A phenylalanine in a helical stretch is the most distinctive residue of this site on an alphaproteobacterial protein containing the C-terminal domain of translation elongation factor EFTu/EF1A. The binder is an antibody Fv, with VH and VL each numbered sequentially. All structures and all judgments of binding come from computation, not measurement.

Target sequence: MDGDVIRIRAMIRLLGAFEGGRPSPIRGSYRPSHNFFGPADRAMMIGFIDLPEGSELRPGESMEASIAFWQAPGLDELLHPGRQWRIQEGLRLVGIGTVLAVLPPGEDQ

Starting design: VH: DVQLQESGPGLVKPSQSLSLTCSVTGYSITDFFLWSWIRQFPGNKLEWMGYINPEGNTKFNPSLKSRFSITRDTSKNQFFLKLNSVTTEDTATYYCTRYDFFTPSLDFWGQGTSVTVSS VL: DIQLTQTTSSLSASLGDRVTISCRASQDISNYLNWYQQKPDGTVKLLIYYASNLASGVPSRFTASGSGRDYSLAISNLEQEDIATYFCQQFEPLPATFGGGTKLEIK

Structure prediction before any mutation:
């Protein structure tokens, strides 16, 4: 059941300690909840953030990353350069994303 | 445009509680950012007091200990400070501010409201 | 707590001058340093974020630089509207703290 996937390039920032973020870095394949609608809305998108081998993103840091989202109704209208969204672990805000570009279909991993 | 406006009493007696309101327009206080209180003492010293986040959780400057709280009314898009057991050392101008995660910085400030704790 | 020191508490300059305001942190704060302008009427606005980036609507005659513990704000071609007190501020580590301010007067 490999459905259609929308790939984007995004700037990802993890919240730091002042901001109430997670205490540890992320690395490898990271699959948080992606909320484009607001903290009261429970609709979440499924997306995979794959960090380069050997790299990590620490609380308070930013990096450019590719994200693969499973297609969902309305997602293509949400994903446009400059769009910002919440990155969550459950209901907790742990990061923020900003869309830089929507990538063409069929690019290798 | 995002705007913040403080309101509340300008004069409070010692040992009583100070209560202030920040009214926010142009952005929902439950969206991305932290909603903060800053105060400025006579002599210009600025102190970060604390914030409330989009989920309603708070973080405070340890210097305020248990005297200080922040609450909100999301239906009015307002957040509040309450400072208990005030003394003349709490005389200050109080600002509400928005903390923008993307910069990061305090990108919008209210006009400030002067509070005197008499005697 | 991080102490931010602005050693010059007040400075006086002429229209058209260039001035530099310094801010030194008690430890490395990795460019998480902001600058704010407070006008005489008490209104405050963001000037610079993340050590060197101009906030929206800030004139290009404001510049800022620094790294580690040492940061500065420069104002070129001073104008009357630049009469203000300038504060540096940091968020990491907790708690958030401000410098003592530098009051700029124009003669």
């Amino acid at each position: 059941m490999d459905g259609d996937v929308i790939r984007i390039r995004a700037m990802i920032r993890l919240l730091g300690a002042f901001e109430g973020g997670r205490p540890s870095p992320i690395r490898g394949s990271y699959r948080p909840s992606h909320n484009f609608f607001g903290p009261a809305d429970r609709a979440m998108m499924i997306g995979f953030i794959d960090l380069p081998e050997g790299s990590e993103l620490r609380p308070g840091e930013s990096m450019e990353a590719s994200i693969a989202f499973w297609q969902a109704p309305g997602l293509d209208e949400l994903l446009h350069p400059g769009r910002q969204w919440r990155i969550q672990e459950g209901l907790r805000l742990v990061g923020i994303g900003t869309v830089l570009a929507v990538l063409p279909p069929g690019e290798d991993q | 445009d995002v705007q913040l406006q403080e309101s509340g009493p300008g004069l409070v007696k010692p040992s009583q509680s100070l209560s202030l309101t920040c009214s926010v327009t142009g952005y929902s206080i439950t969206d991305f950012f932290l909603w903060s209180w800053i105060r400025q003492f006579p002599g210009n010293k600025l102190e970060w007091m604390g914030y409330i986040n989009p989920e309603g959780n708070t973080k405070f400057n340890p210097s305020l200990k248990s005297r200080f709280s922040i609450t909100r009314d999301t239906s009015k898009n307002q957040f509040f400070l309450k400072l208990n057991s005030v003394t003349t050392e709490d005389t200050a101008t109080y600002y509400c501010t928005r903390y923008d995660f993307f910069t990061p910085s305090l990108d919008f400030w209210g006009q400030g409201t002067s509070v005197t704790v008499s005697s | 707590d991080i102490q931010l020191t602005q050693t010059t508490s007040s400075l006086s300059a002429s229209l058209g001058d260039r001035v530099t305001i310094s801010c030194r942190a008690s430890q490395d704060i990795s460019n998480y340093l902001n600058w704010y302008q407070q006008k005489p009427d008490g209104t405050v606005k963001l000037l610079i974020y993340y050590a060197s980036n101009l906030a929206s609507g800030v004139p290009s005659r404001f510049t800022a630089s620094g790294s580690g513990r040492d940061y500065s704000l420069a104002i070129s071609n001073l104008e009357q509207e630049d009469i203000a007190t300038y504060f540096c501020q940091q968020f990491e580590p907790l708690p958030a703290t401000f410098g003592g301010g530098t009051k700029l007067e124009i003669k």

Initially, VH Trp48, Tyr51 and Tyr99 and VL Phe91, Leu94 and Ala96 surround this phenylalanine, target Phe18. VH Phe32, Phe101 and Phe102 cover a neighboring strand surface around target Ile96, and VH Glu55 forms a salt bridge with target Arg86. Each variant is built on the best design so far, called the parent sequence.

VH Phe101Leu with VL Tyr32Ala is predicted to be favorable for binding. In CDR-H3, leucine keeps the backbone hydrogen bond to target Arg13 and the contacts with Leu15 and Glu19, but gives up Leu93 and Ile96. In CDR-L1, alanine loses the hydrogen bond to the target Gly60 backbone. VH Tyr51 gains contact with target Glu19 and VH Pro104 with Arg13, while VH Lys59 and VL Phe91 lose interactions. Smaller side chains may let the loops settle differently, though neither change is isolated. Both are carried forward.

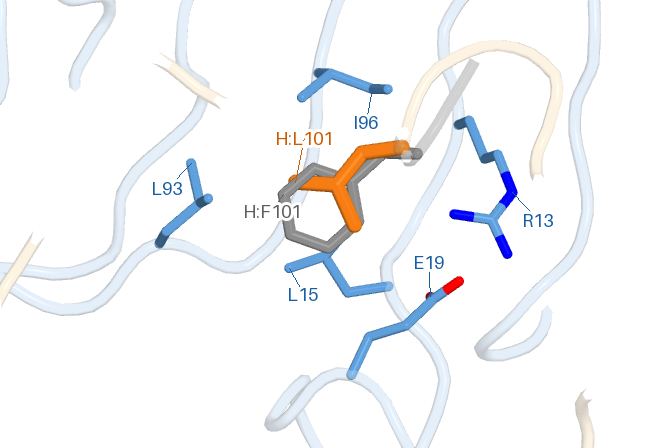
VH Phe101Leu beside target Arg13, Leu15, Glu19, Leu93 and Ile96, with the old side chain gray, the new one orange and target residues blue. Each close-up shows one of several predicted models, with close polar atoms joined by dashes; the text goes by what most predictions agree on, which may be fewer bonds.

Carrying VH Phe102Leu and VL Leu94Phe, the Fv is predicted to bind more weakly than the parent sequence. Leucine in CDR-H3 retains target Ile96 but loses Gln84, while phenylalanine in CDR-L3 still meets target Phe18. VH Lys59 regains its hydrogen bond to the target Ala17 backbone. Either the lost contact or the added bulk could be responsible, and the pair is dropped.

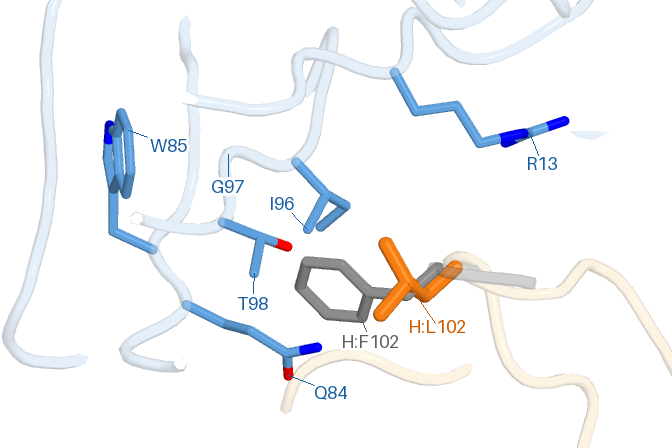
VH Phe102Leu near target Gln84, Trp85 and Ile96.

Given VH Pro54Ile, VH Leu101Ala and VL Leu94Met, predicted binding drops sharply. No reliable complex emerges, so only the old contacts can be read. VH Pro54, in CDR-H2, grazes target Pro39 and Arg86, and the two leucines lie against target Leu15 and Phe18, respectively. Alanine plausibly leaves too little side chain to cover Leu15.

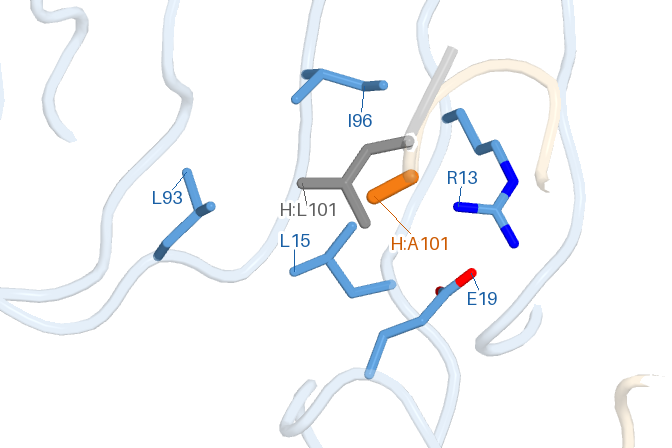
VH Leu101Ala overlaid on the parent pose, with target Arg13, Leu15 and Glu19.

The combination of VH Phe32Tyr, Tyr51Trp and Tyr99His seems to hurt modelled binding. In CDR-H1, tyrosine keeps only target Arg86, losing Gln84, Trp85 and Ile96. VH Trp51 and His99 preserve their predecessors' interactions with target Phe18 and Glu19, and the tryptophan also reaches Gly20. VL Glu92 loses its hydrogen bond to the Phe18 backbone. These losses may outweigh the gain, and the parent sequence stands.

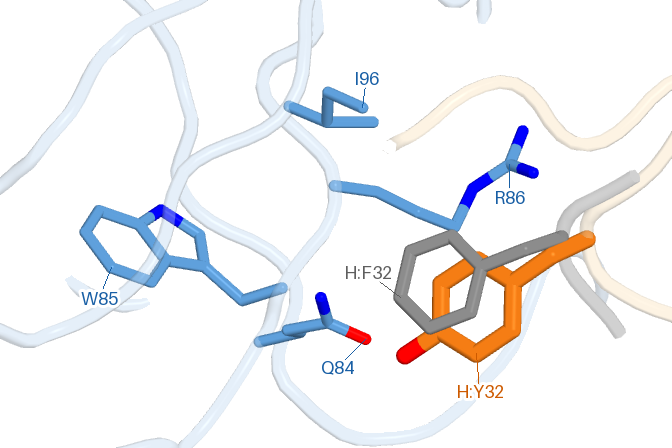
VH Phe32Tyr beside target Gln84, Trp85, Arg86 and Ile96.

Versus the parent sequence, the variant with VH Tyr51Gly and VL Leu94Glu is predicted to be much the weaker binder, and its placement is uncertain. Glycine removes a CDR-H2 ring that contacts target Phe18 and Glu19 and hydrogen-bonds to the Phe18 backbone. Glutamate brings a charge where leucine meets the Phe18 ring. Both probably undermine this hydrophobic enclosure.

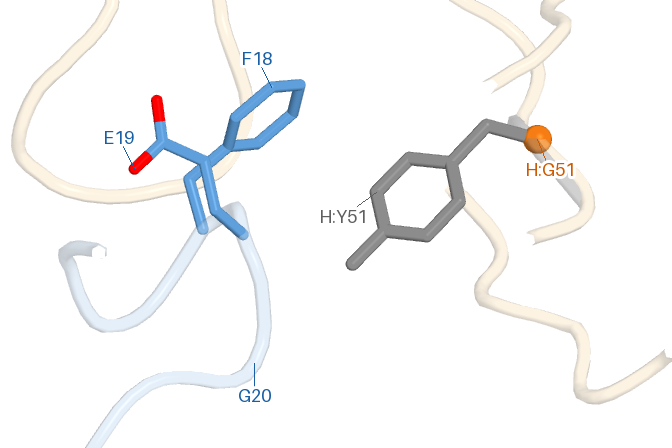
VH Tyr51Gly overlaid on the parent pose, with target Phe18, Glu19 and Gly20.

VL Phe91Trp with VL Glu92Trp is computed to be strongly unfavorable for binding, yielding no trustworthy complex. In the parent sequence, VL Phe91 only brushes target Arg13 and Phe18, while VL Glu92 touches target Gly16 and hydrogen-bonds to the backbone of Ala17 and Phe18. Adjacent tryptophans may be too bulky for this part of CDR-L3.

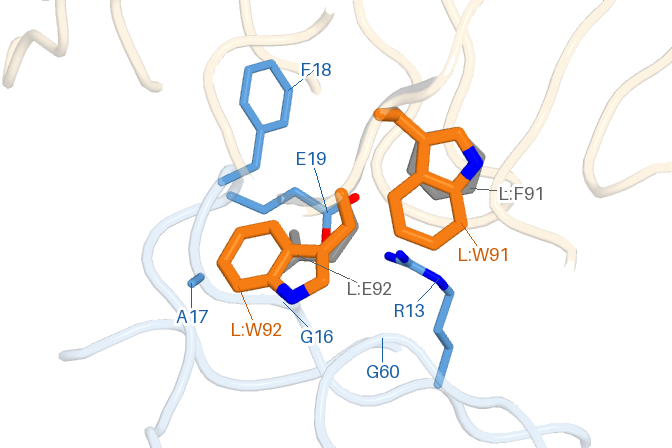
VL Phe91Trp and Glu92Trp overlaid on the parent pose, with target Arg13, Gly16, Ala17 and Phe18.

With VH Phe102Gln and VL Tyr50Trp, the Fv is expected to bind far more weakly, and it cannot be placed with confidence. Glutamine substitutes a polar amide for the ring against target Gln84 and Ile96, probably a poor match for the isoleucine. Tryptophan enlarges a CDR-L2 residue that only skims target Gly60.

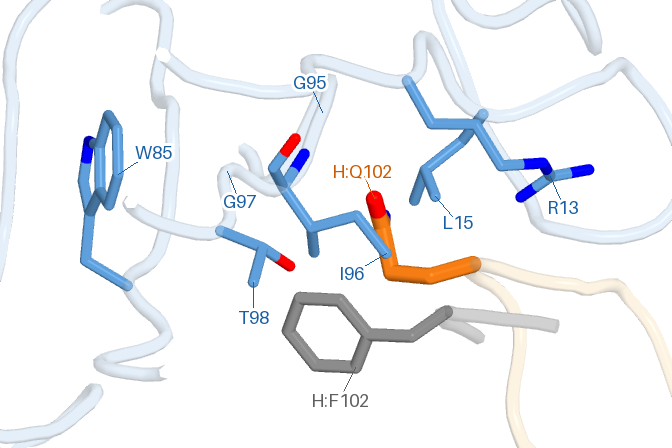
VH Phe102Gln overlaid on the parent pose, with target Arg13, Trp85 and Ile96.

After VH Leu34Lys, VH Leu101Tyr and VL Ala96Val, computed binding falls steeply, leaving no dependable model. Lysine in CDR-H1 might in principle pair with target Glu19, which VH Leu34 contacts, but burying a charge is costly. Tyrosine adds a ring and hydroxyl near target Leu15, and valine may crowd target Phe18. Their separate effects are unknown.

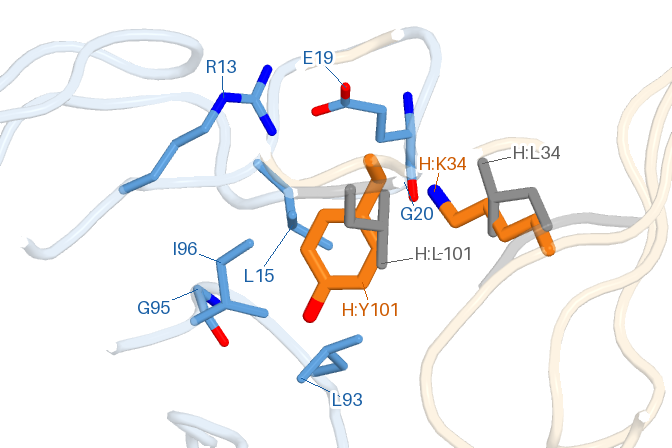
VH Leu101Tyr and Leu34Lys overlaid on the parent pose, with target Arg13, Leu15 and Glu19.

Together, VH Phe32Leu and VL Leu94Arg seem to hurt predicted binding severely, and the docking is unresolved. Leucine stays hydrophobic but removes the ring spanning target Gln84, Trp85, Arg86 and Ile96. Arginine introduces a long, charged side chain beside target Phe18, which may be the greater disturbance.

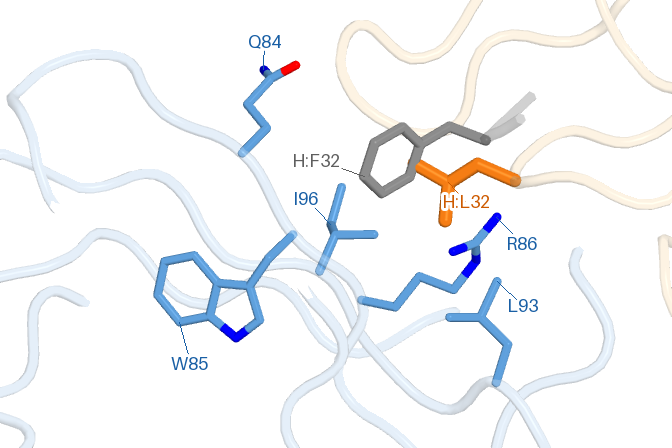
VH Phe32Leu near target Gln84, Trp85, Arg86 and Ile96.

Compared with the parent sequence, the variant bearing VH Tyr51Arg, VH Leu101Asn and VL Tyr50Phe is probably a far weaker binder in the model, which finds no convincing arrangement. Arginine replaces the aromatic wall beside target Phe18, and asparagine puts a polar group near target Leu15; both plausibly spoil hydrophobic contact. The VL change only removes a hydroxyl at the periphery.

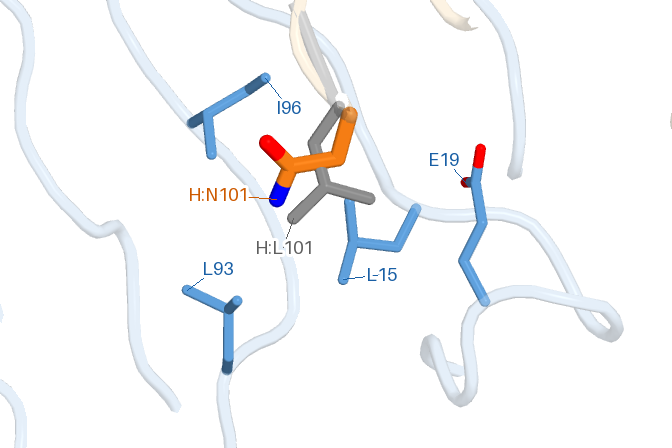
VH Leu101Asn overlaid on the parent pose, with target Leu15, Glu19, Leu93 and Ile96.

VH Phe32Asp, VH Phe102Leu and VL Pro93Ser are together predicted to be highly favorable for binding. Aspartate trades broad aromatic contact for a salt bridge with target Arg86. VH Leu102 this time retains both target Gln84 and Ile96, and VL Ser93 lightly touches Phe18, where proline had no stable contact. VH Pro54 settles against target Pro39 and VL Phe91 against Phe18, although VL Glu92 loses its hydrogen bonds. Charge pairing is an attractive explanation, but it is not isolated, and the earlier loss with Phe102Leu suggests that context matters. All three changes enter the parent sequence.

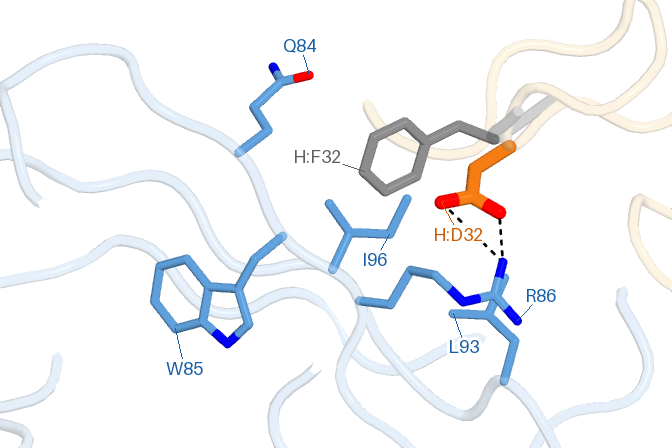
VH Phe32Asp beside target Gln84, Trp85, Arg86 and Ile96.

Carrying VH Asp32Pro, VL Glu92Tyr and VL Leu94Tyr, the Fv is predicted to be a much weaker binder. Proline forfeits the salt bridge to target Arg86 and merely grazes Ile96. VL Tyr92 makes no lasting contact, VL Tyr94 hardly reaches target Phe18, and VL Phe91 loses its hold on that ring. VH Lys59 recovers its hydrogen bond to target Ala17, apparently too little to offset these losses.

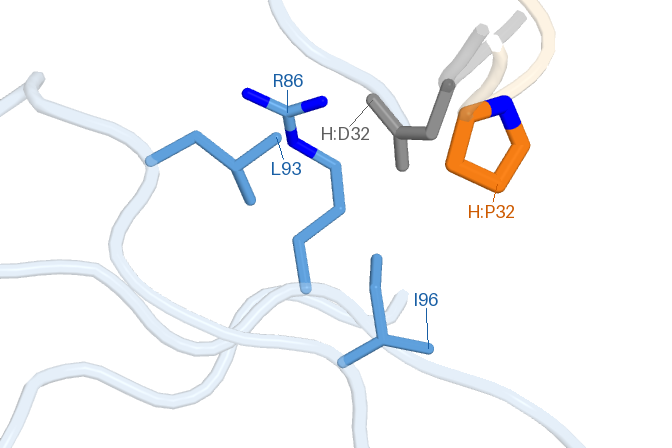
VH Asp32Pro near target Arg86, Leu93 and Ile96.

Given VL Ala32His and VL Phe91Ser, predicted binding rises. Histidine reaches target Gly60, which alanine could not, lying against it and hydrogen-bonding to its backbone. Serine maintains contact with target Phe18, so a ring appears unnecessary at VL position 91. The smaller residue may also make room for the histidine. Both changes are carried forward.

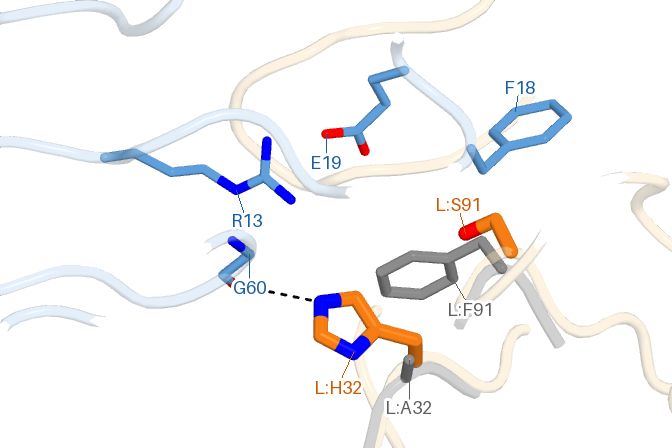
VL Phe91Ser and Ala32His with target Arg13, Phe18, Glu19 and Gly60.

The pairing of VH Leu102Ile and VL Ala96Leu seems to hurt modelled binding greatly. Isoleucine still meets target Gln84 and Ile96, and leucine still meets Phe18. However, VH Trp48 loses contact with target Phe18, VH Tyr51 with Glu19, and VL His32 no longer lies against Gly60. A larger residue at VL position 96 may push Phe18 out of its seat, though the isoleucine could also contribute.

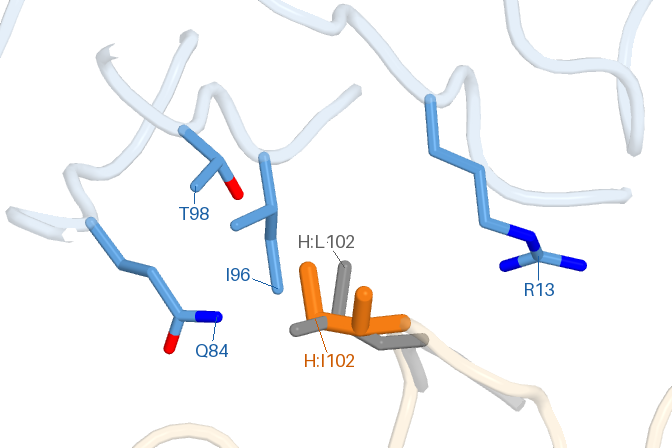
VH Leu102Ile near target Arg13, Gln84, Ile96 and Thr98.

Against the parent sequence, the variant with VH Tyr99Arg, VL Ser91Gln and VL Ala96Leu is expected to bind far less well, and no credible complex is obtained. Arginine could complement target Glu19, but it replaces a CDR-H3 tyrosine that already hydrogen-bonds to Glu19 while flanking Phe18. Both VL changes add bulk around Phe18, again suggesting crowding.

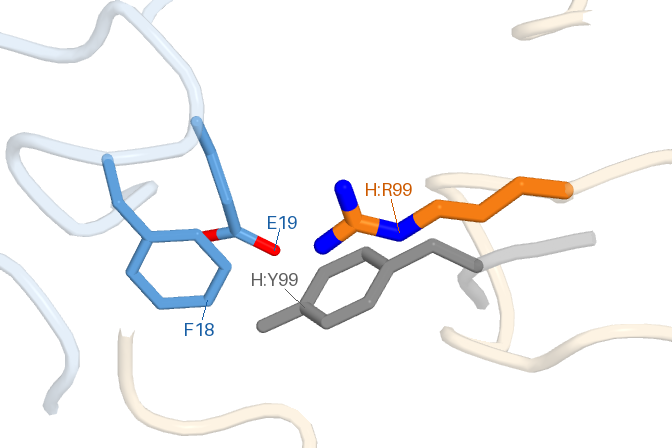
VH Tyr99Arg overlaid on the parent pose, with target Phe18 and Glu19.

VH Thr30Asp with VH Leu101Ile is computed to be unfavorable for binding. Aspartate in CDR-H1, like threonine, only brushes target Pro39. Isoleucine keeps the backbone hydrogen bond to target Arg13 and the Leu15 contact, but leans toward Arg13 and Ile96 and leaves Glu19. VH Tyr51 gains a hydrogen bond to the Glu19 backbone. These mixed shifts do not clearly explain the decline, and the pair is not kept.

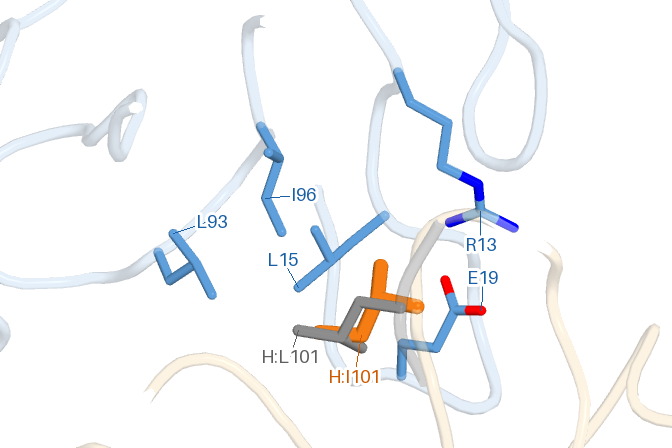
VH Leu101Ile beside target Arg13, Leu15, Glu19 and Ile96.

The best design overall carries VH Phe32Asp, Phe101Leu and Phe102Leu with VL Tyr32His, Phe91Ser and Pro93Ser. Its interface is modelled with confidence, and it is predicted to bind far better than the starting design.

Final design: VH: DVQLQESGPGLVKPSQSLSLTCSVTGYSITDDFLWSWIRQFPGNKLEWMGYINPEGNTKFNPSLKSRFSITRDTSKNQFFLKLNSVTTEDTATYYCTRYDLLTPSLDFWGQGTSVTVSS VL: DIQLTQTTSSLSASLGDRVTISCRASQDISNHLNWYQQKPDGTVKLLIYYASNLASGVPSRFTASGSGRDYSLAISNLEQEDIATYFCQQSESLPATFGGGTKLEIK

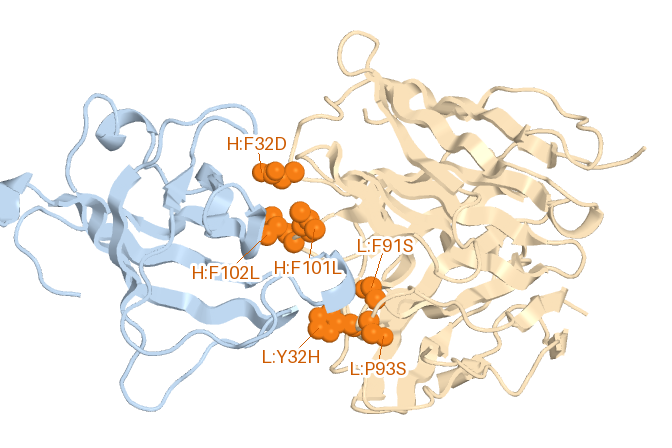
The final complex, with the target pale blue, the binder pale orange and side chains that differ from the start shown as orange spheres.

The predictions favor a snug, uncharged enclosure for target Phe18: aromatic VH Trp48, Tyr51 and Tyr99, leucine at VL 94, and small residues at VL 91 and 96. The tyrosines also supply hydrogen bonds to the Phe18 backbone and to Glu19, which VH Leu34 contacts. Target Arg86 is best matched by acidic VH Asp32 and Glu55. Leucines at VH 101 and 102 suit the surface formed by target Leu15, Gln84 and Ile96, while VL His32 offers a hydrogen bond to Gly60. The predictions disfavor charge or extra bulk around Phe18, polar or β-branched replacements at VH 101 and 102, and loss of the aspartate facing Arg86. Because every variant combines changes, these preferences are inferences from groups of changes.